A lone glutamate sits among the hydrophobic and polar side chains of a largely helical site on the target, a DUF4296 domain-containing protein from Brumimicrobium. The binder is a 93-residue minibinder. Every structure here, like every gain, loss or tie, is computed rather than measured.

Target sequence: MKKLMYLLMGSIYLLLGACSYQFDKQSAPDDLIPKDTFTLLLHEVMIVESYFKHQQSNVKAYSESLPEAILPIFEKYNVDSSRYASSMNYYSSRQEELIEIYSQIQDSLTLNTVEFE

Starting binder: SLNLSPEERRKAYIELGFLLRAALFADDPELKERFKAELRERILELRDVIEEDIARKARENGLSPEEVARLIEEFEEALENDPSEVVYNFILP

Modelled complex:
Amino acid sequence: MKKLMYLLMGSIYLLLGACSYQFDKQSAPDDLIPKDTFTLLLHEVMIVESYFKHQQSNVKAYSESLPEAILPIFEKYNVDSSRYASSMNYYSSRQEELIEIYSQIQDSLTLNTVEFE
Amino acid sequence: SLNLSPEERRKAYIELGFLLRAALFADDPELKERFKAELRERILELRDVIEEDIARKARENGLSPEEVARLIEEFEEALENDPSEVVYNFILP
Repeated sequence: MKKLMYLLMGSIYLLLGACSYQFDKQSAPDDLIPKDTFTLLLHEVMIVESYFKHQQSNVKAYSESLPEAILPIFEKYNVDSSRYASSMNYYSSRQEELIEIYSQIQDSLTLNTVEFE
Repeated sequence: SLNLSPEERRKAYIELGFLLRAALFADDPELKERFKAELRERILELRDVIEEDIARKARENGLSPEEVARLIEEFEEALENDPSEVVYNFILP
């Protein structure tokens, strides 16, 4: 009896959690990194990530090492991890902005690839 | 099942990459877990696309059907345990 009740409550809880997350659009944080700057910053982070992925096969090692490796990038843009996380959370919660940022980074990566060849 | 063009698949994979970064770098542990749950849900929506992509790339690299099946099993196990591992090992370039 109690086990069935826990399974039913657990199922309901999972359904409610999944639905509420997707619809929680946040106001811009006071320290939001401007979108053009965030796009440039993220592009540089992705280059460093590419080097780390080549050297690391374990996501845990990757996630523990990457914050230190990107500190010079954060210093360049005068941001810290809190501000980066707040900005990432904001842009990730807005599909249209996320796609626009992605498109700008992809266009830049494609152009750089052609120029290197 | 979803039928995505190569362009649509690429765009979907980039969105998974952004969710991975949100999960890795959010400071709030509760928000990290919510991003991980969202990541899992997105991967599940794309499961057939990802498995087809894994199989295609493995065959192009000369892997046997048995090796392809093992990669798909690893993908499904990673998805069940840690969706960040899926993106890191199977989605990121």

At the start, binder helix 1 lays Ile14, Phe18, Leu24 and Phe25 along the site, and its Arg21 forms a salt bridge with that glutamate, target Glu49. From helix 4, binder Tyr88 settles against target Lys53, Val59 and Tyr62. Each variant is made from and compared with the incumbent, the best binder so far.

## Variant 1: A22R

A22R is predicted to improve binding greatly. The alanine only grazes target Met88 and Ser92, whereas arginine reaches target Asn89, lying against it and forming a hydrogen bond. The binder shifts, bringing its Phe18 onto target Met88 and Ser92 while its Phe35 leaves Asn89. A long hydrogen-bond donor seems to suit this polar patch, and the variant becomes the incumbent.

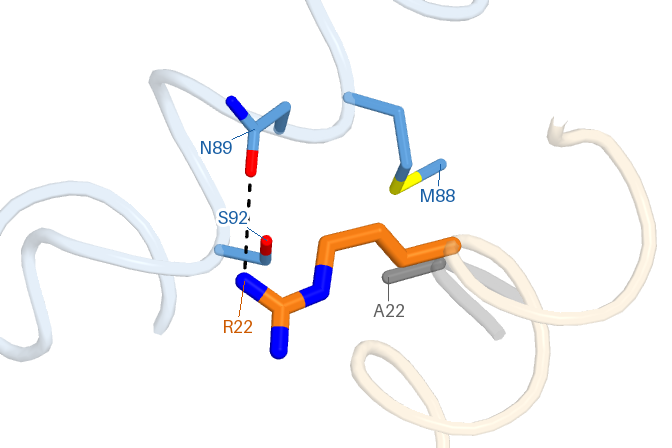
A22R beside target Met88, Asn89 and Ser92, with the old side chain gray, the new one orange and target residues blue. The close-ups each come from a single predicted structure, whose polar contacts are dashed; some don't hold up in repeat predictions, and the text doesn't count them.

## Variant 2: S64D

S64D leaves predicted binding about the same. Neither side chain at this binder loop position makes steady contact with the target, and the mutation is not kept.

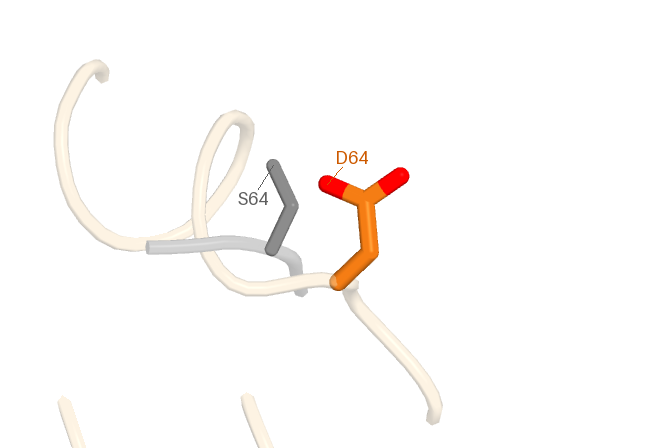
S64D, with no target residue near enough to draw.

## Variant 3: L19N/D27Y

L19N/D27Y is expected to be a far weaker binder. Binder Leu19 and Asp27 only brush target Ser92 and Ser81, respectively, yet the variant cannot be placed reliably on the target. Such light contacts do not explain the loss, and either mutation could be responsible.

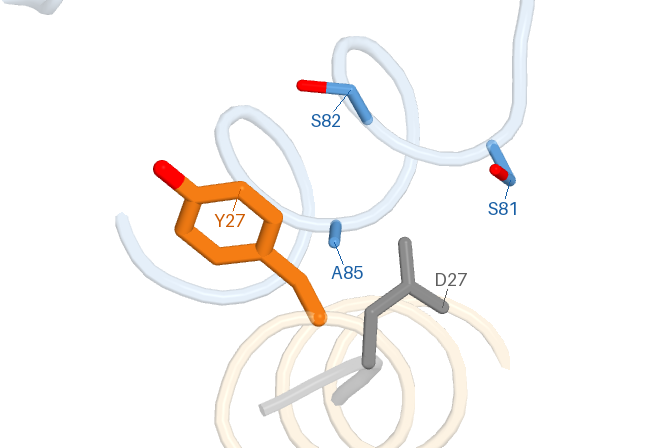
D27Y laid onto the earlier pose, near target Ser81, Ser82 and Ala85.

## Variant 4: P6V

With P6V, expected binding hardly changes. Neither proline nor valine engages the target from this early position in binder helix 1, and the incumbent stays.

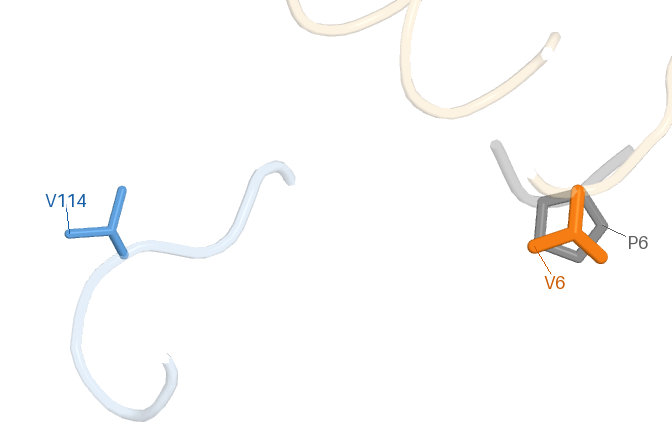
P6V with target Val114.

## Variant 5: I43L/E85D/Y88L

I43L/E85D/Y88L is predicted to impair binding. Binder position 43 has no steady target contact, and position 85 touches target Val59 either way. Leu88 keeps target Val59 and Tyr62 but loses the tyrosine's contacts with Lys53 and Asn58 and its hydrogen bond to the Gln56 backbone. The missing ring is the likeliest cause, though it is not tested alone.

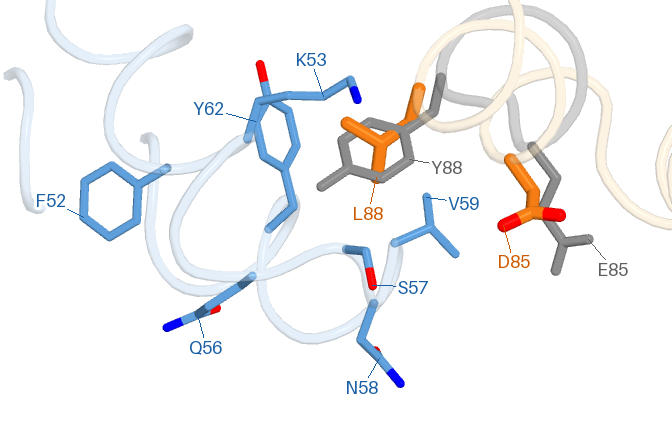
Y88L and E85D by target Lys53, Gln56, Asn58, Val59 and Tyr62.

## Variant 6: R22N

R22N gives what is expected to be a much weaker binder. Asparagine hydrogen-bonds to target Ser92 in place of Asn89, and the binder moves. Polarity alone is apparently insufficient without arginine's reach.

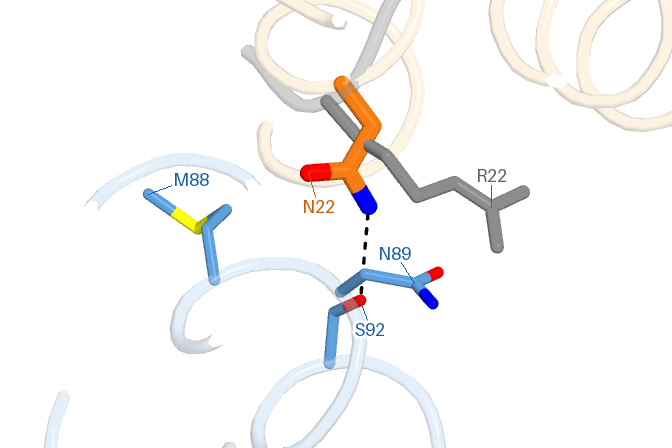
R22N near target Met88, Asn89 and Ser92.

## Variant 7: K11E/R21A

K11E/R21A is predicted to impair binding severely, and no dependable pose emerges. In the incumbent, binder Lys11 rests on target Ile99, while Arg21 lies along target Met46 and Met88 and pairs with Glu49. Alanine can supply neither that packing nor the charge, although the charge reversal at position 11 may also contribute.

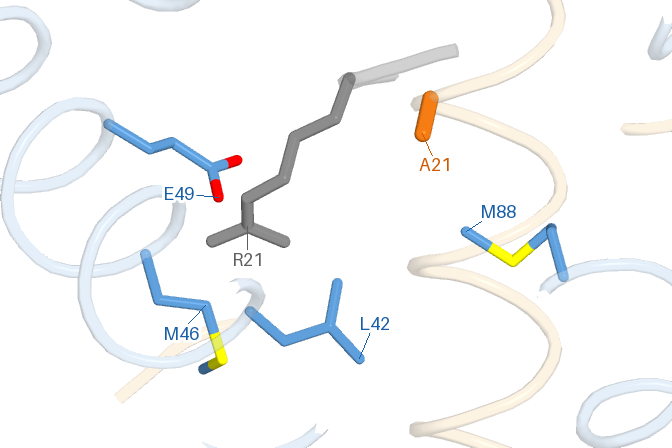
R21A among target Leu42, Met46, Glu49 and Met88.

## Variant 8: R22D

R22D is expected to be a weaker binder. The short aspartate gives up target Asn89 and only skims Tyr21. In the shifted pose, binder Arg10 gains a salt bridge to target Asp107, which may be why the loss is smaller than with asparagine.

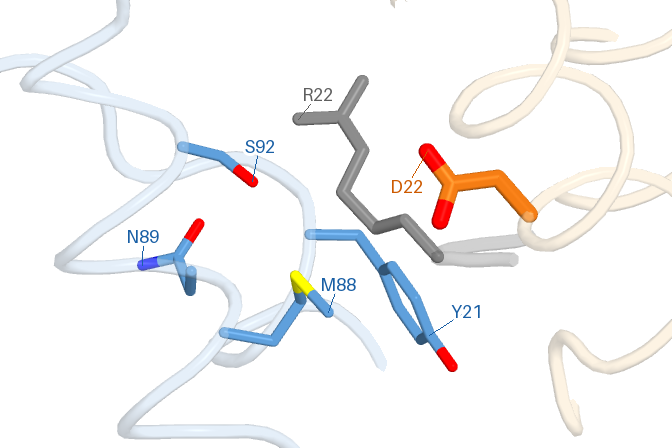
R22D with target Tyr21, Met88, Asn89 and Ser92.

## Variant 9: R21Y/R22H/Y88W

Together, R21Y/R22H/Y88W are predicted to impair binding greatly. The side chains that bond to target Glu49, Asn89 and the Gln56 backbone are all replaced, and the complex can no longer be modelled with confidence. With both arginines gone, this says little about tryptophan itself.

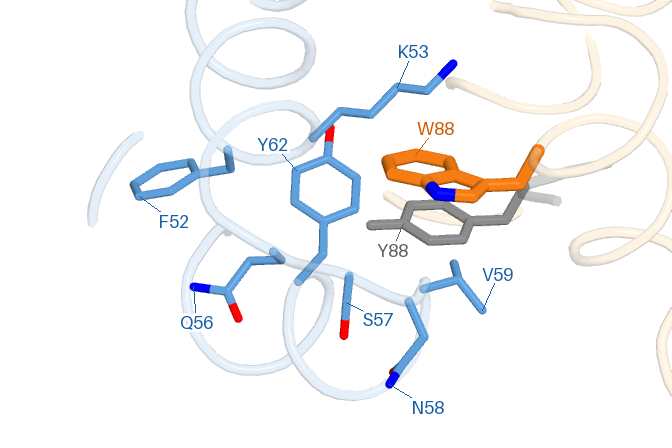
Y88W beside target Lys53, Gln56, Val59 and Tyr62.

## Variant 10: R56F

R56F is essentially neutral for predicted binding. Binder Arg56 has only a glancing contact with target Glu117, and phenylalanine makes no steady one, so that charge pairing seems to count for little. The incumbent stands.

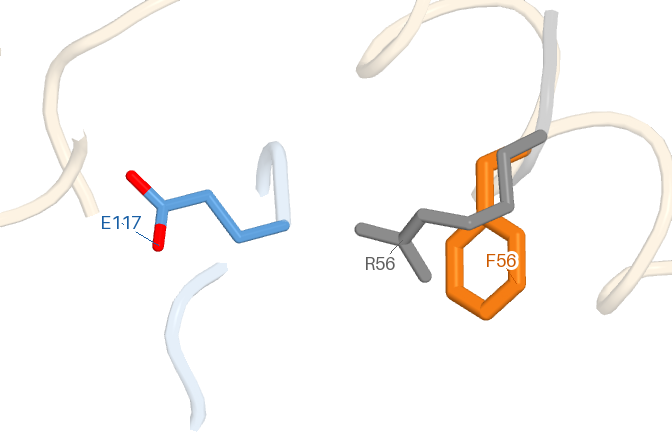
R56F near target Glu117.

## Variant 11: R21M/E85N

A far weaker binder is expected from R21M/E85N, which has no reliable pose. Methionine could mimic the aliphatic stem of binder Arg21 but cannot pair with target Glu49. This again points to the salt bridge, with the caveat that binder Glu85, which rests on target Val59, changes too.

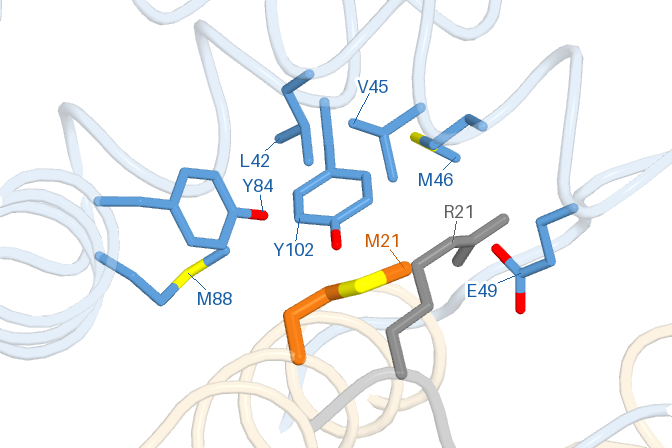
R21M among target Met46, Glu49, Tyr84 and Met88.

## Variant 12: I14L

I14L is predicted to impair binding sharply. Leucine keeps target Leu98 and Tyr102 but loses Ile99. The pose also shifts, separating binder Leu24 from target Tyr62 and binder Tyr88 from target Asn58. Moving one methyl branch may thus alter how the whole binder sits.

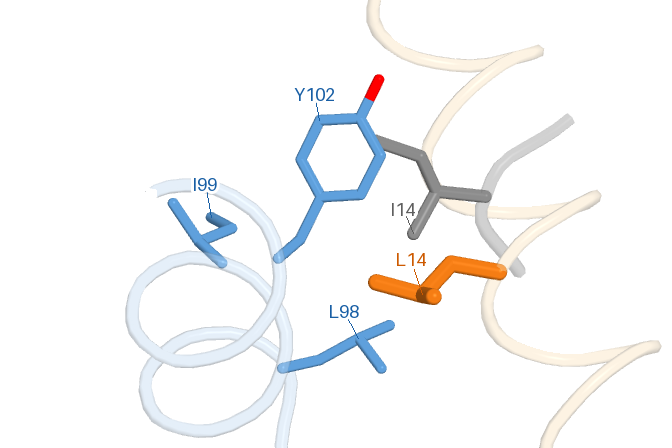
I14L against target Leu98, Ile99 and Tyr102.

## Variant 13: R10Q/K36A/Y88E

R10Q/K36A/Y88E is expected to be a weaker binder. Binder Arg10 touches the target only lightly in the incumbent, and Lys36 has no steady contact. Glu88 finds a hydrogen bond to target Ser63 but, like leucine, loses Lys53, Asn58 and the Gln56 backbone. Loss of the ring is again the plausible cause.

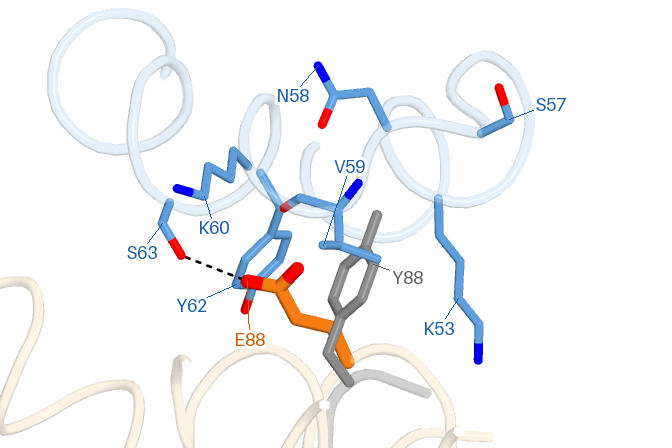
Y88E by target Lys53, Val59, Tyr62 and Ser63.

## Variant 14: P6S/I14F/Y88F

P6S/I14F/Y88F leaves predicted binding roughly level and is not kept. Binder Ser6 makes no steady contact. Phe88 preserves the tyrosine's packing without its hydrogen bond, suggesting that the ring matters more than the hydroxyl. In a shifted pose, binder Phe14 loses target Ile99, as leucine does, but adds Met46, Ile101 and Ile105, which may compensate.

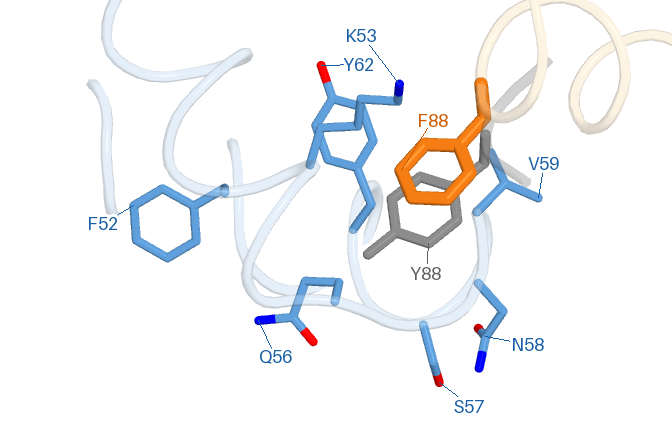
Y88F against target Lys53, Gln56, Asn58, Val59 and Tyr62.

## Variant 15: L24I/D27Q

L24I/D27Q is predicted to improve binding, and both mutations enter the incumbent. Binder Ile24 keeps the leucine's contacts with target Tyr62 and Ser63 and adds Pro67, while Gln27 merely brushes target Ser81 and Ser82. A closer hydrophobic fit is a reasonable explanation, though removing the aspartate's charge could also help.

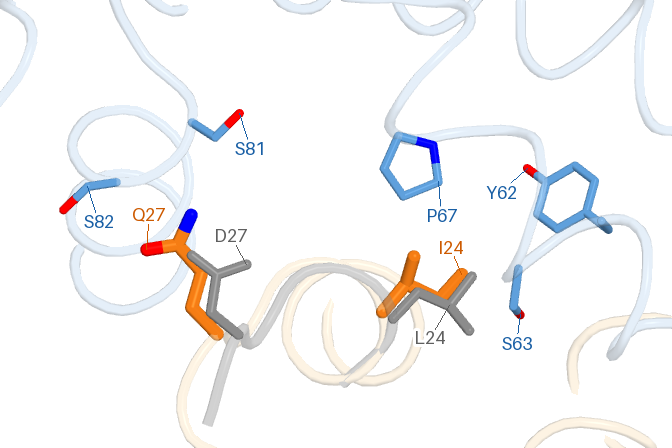
L24I and D27Q with target Tyr62, Ser63, Pro67, Ser81 and Ser82.

## Variant 16: E15F/R22M

E15F/R22M is expected to be a much weaker binder. Binder position 15 touches the target lightly before and after. Met22 lies against target Met88 and Asn89 in an altered pose but lacks arginine's hydrogen bond. Length alone seems insufficient there, although Phe15 may share the blame.

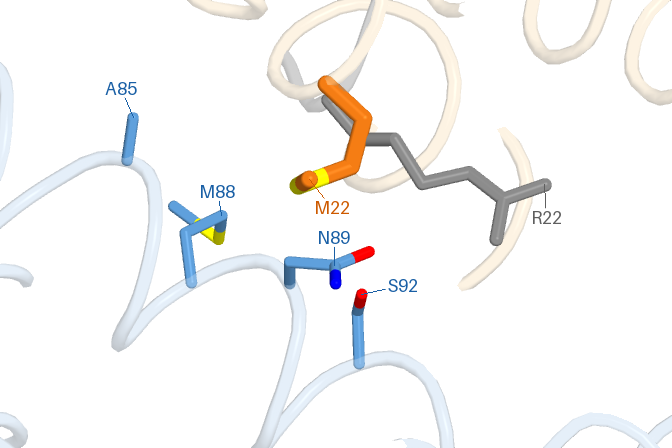
R22M near target Met88, Asn89 and Ser92, with the old binder laid onto the new pose.

## Variant 17: R22E/E38W

R22E/E38W is predicted to impair binding heavily. Binder Glu22 rests on target Met88 with no bond to Asn89, and as the pose moves, binder Arg21 loses Met88. Trp38 only grazes target Phe23, so suspicion falls mainly on replacing the arginine with an acid.

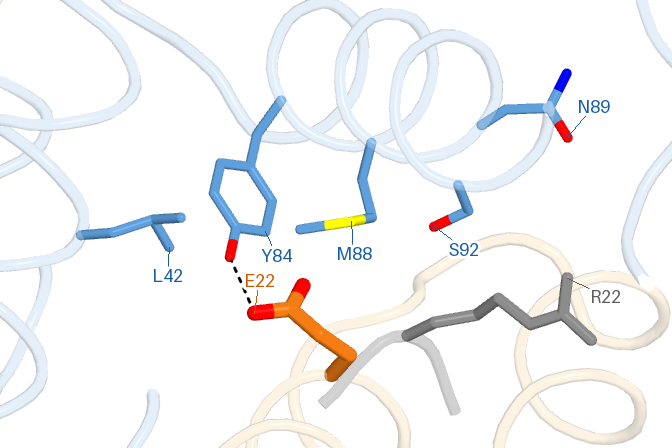
R22E beside target Tyr84, Met88, Asn89 and Ser92.

## Variant 18: F25A/Q27T/E38F

F25A/Q27T/E38F is expected to be a stronger binder and becomes the incumbent. Binder Ala25 gives up target Leu66, Pro67 and Ile70, sitting against Tyr84 and Ala85, and Thr27 remains peripheral. Binder Phe38 meets target Ser20 and Phe23, where glutamate has no steady contact. The binder resettles, and its Glu15 hydrogen-bonds to target Gln95. The new aromatic contact and the room left by alanine may both help, but neither is isolated.

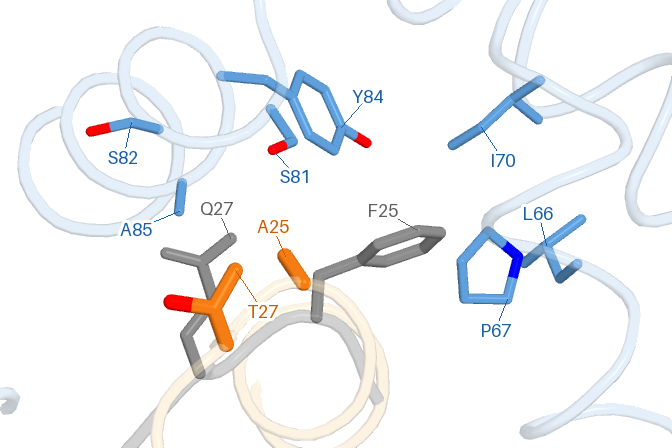
F25A and Q27T near target Leu66, Pro67, Ile70, Ser81, Tyr84 and Ala85.

## Variant 19: R10L/E15L/R22L

R10L/E15L/R22L is predicted to impair binding drastically, leaving no trustworthy pose. In the incumbent, binder Arg10 hydrogen-bonds to target Ser103 and Gln106, Glu15 to target Gln95, and Arg22 to target Asn89. Leucine side chains can make none of these bonds, which probably explains the combined loss.

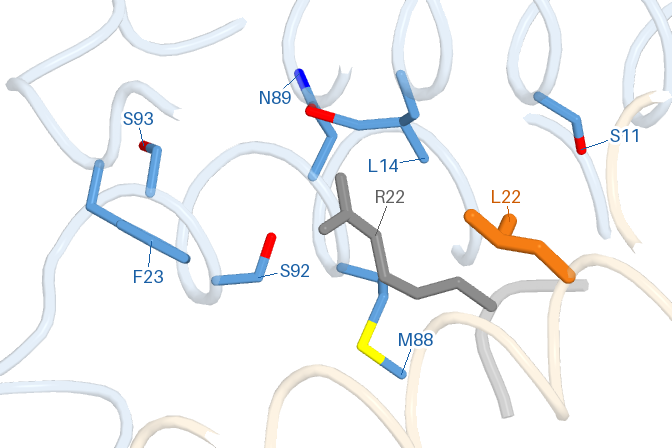
R22L with target Phe23, Met88, Asn89 and Ser92.

## What the target wants

The best design is variant 18, which differs from the start by A22R/L24I/F25A/D27T/E38F. Its interface is modelled with confidence, and it is expected to be a far stronger binder than the starting design.

Final binder: SLNLSPEERRKAYIELGFLLRRAIAATDPELKERFKAFLRERILELRDVIEEDIARKARENGLSPEEVARLIEEFEEALENDPSEVVYNFILP

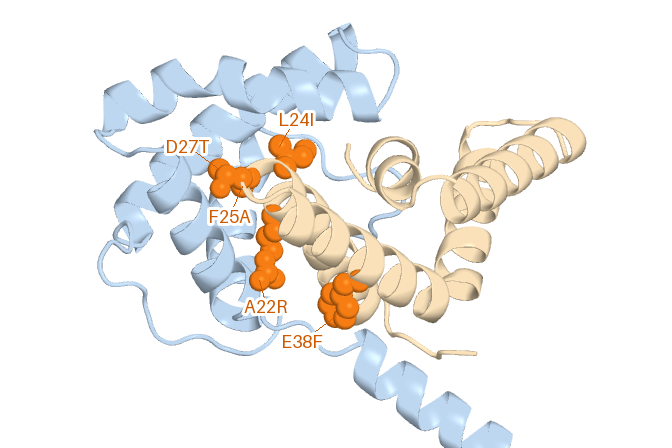
The final complex, with the target pale blue, the binder pale orange and side chains that differ from the start as orange spheres.

The predictions favor two adjacent arginines on binder helix 1: Arg21 to cross the target's methionines and pair with Glu49, and Arg22 to hydrogen-bond to target Asn89. The evidence is firmest for Arg22, since Arg21 is only ever changed alongside other residues. Every variant that replaces either arginine fares worse, whether the substitute is short, acidic or hydrophobic.

Around them, the models favor hydrophobic side chains of the appropriate shape: binder Ile14 and Phe18 against target Leu98 and Tyr102, and binder Ile24 against target Tyr62 and Pro67. Leucine is best avoided at position 14. Binder position 88 appears to want a tyrosine or phenylalanine ring spanning target Lys53 to Tyr62, rather than leucine or glutamate.

A small residue at binder position 25 and phenylalanine at 38, facing target Phe23, are favored as a set with Thr27. Binder Arg10 and Glu15 supply polar contacts that seem worth keeping, while the changes tried at binder positions 6, 56 and 64 offer no predicted gain.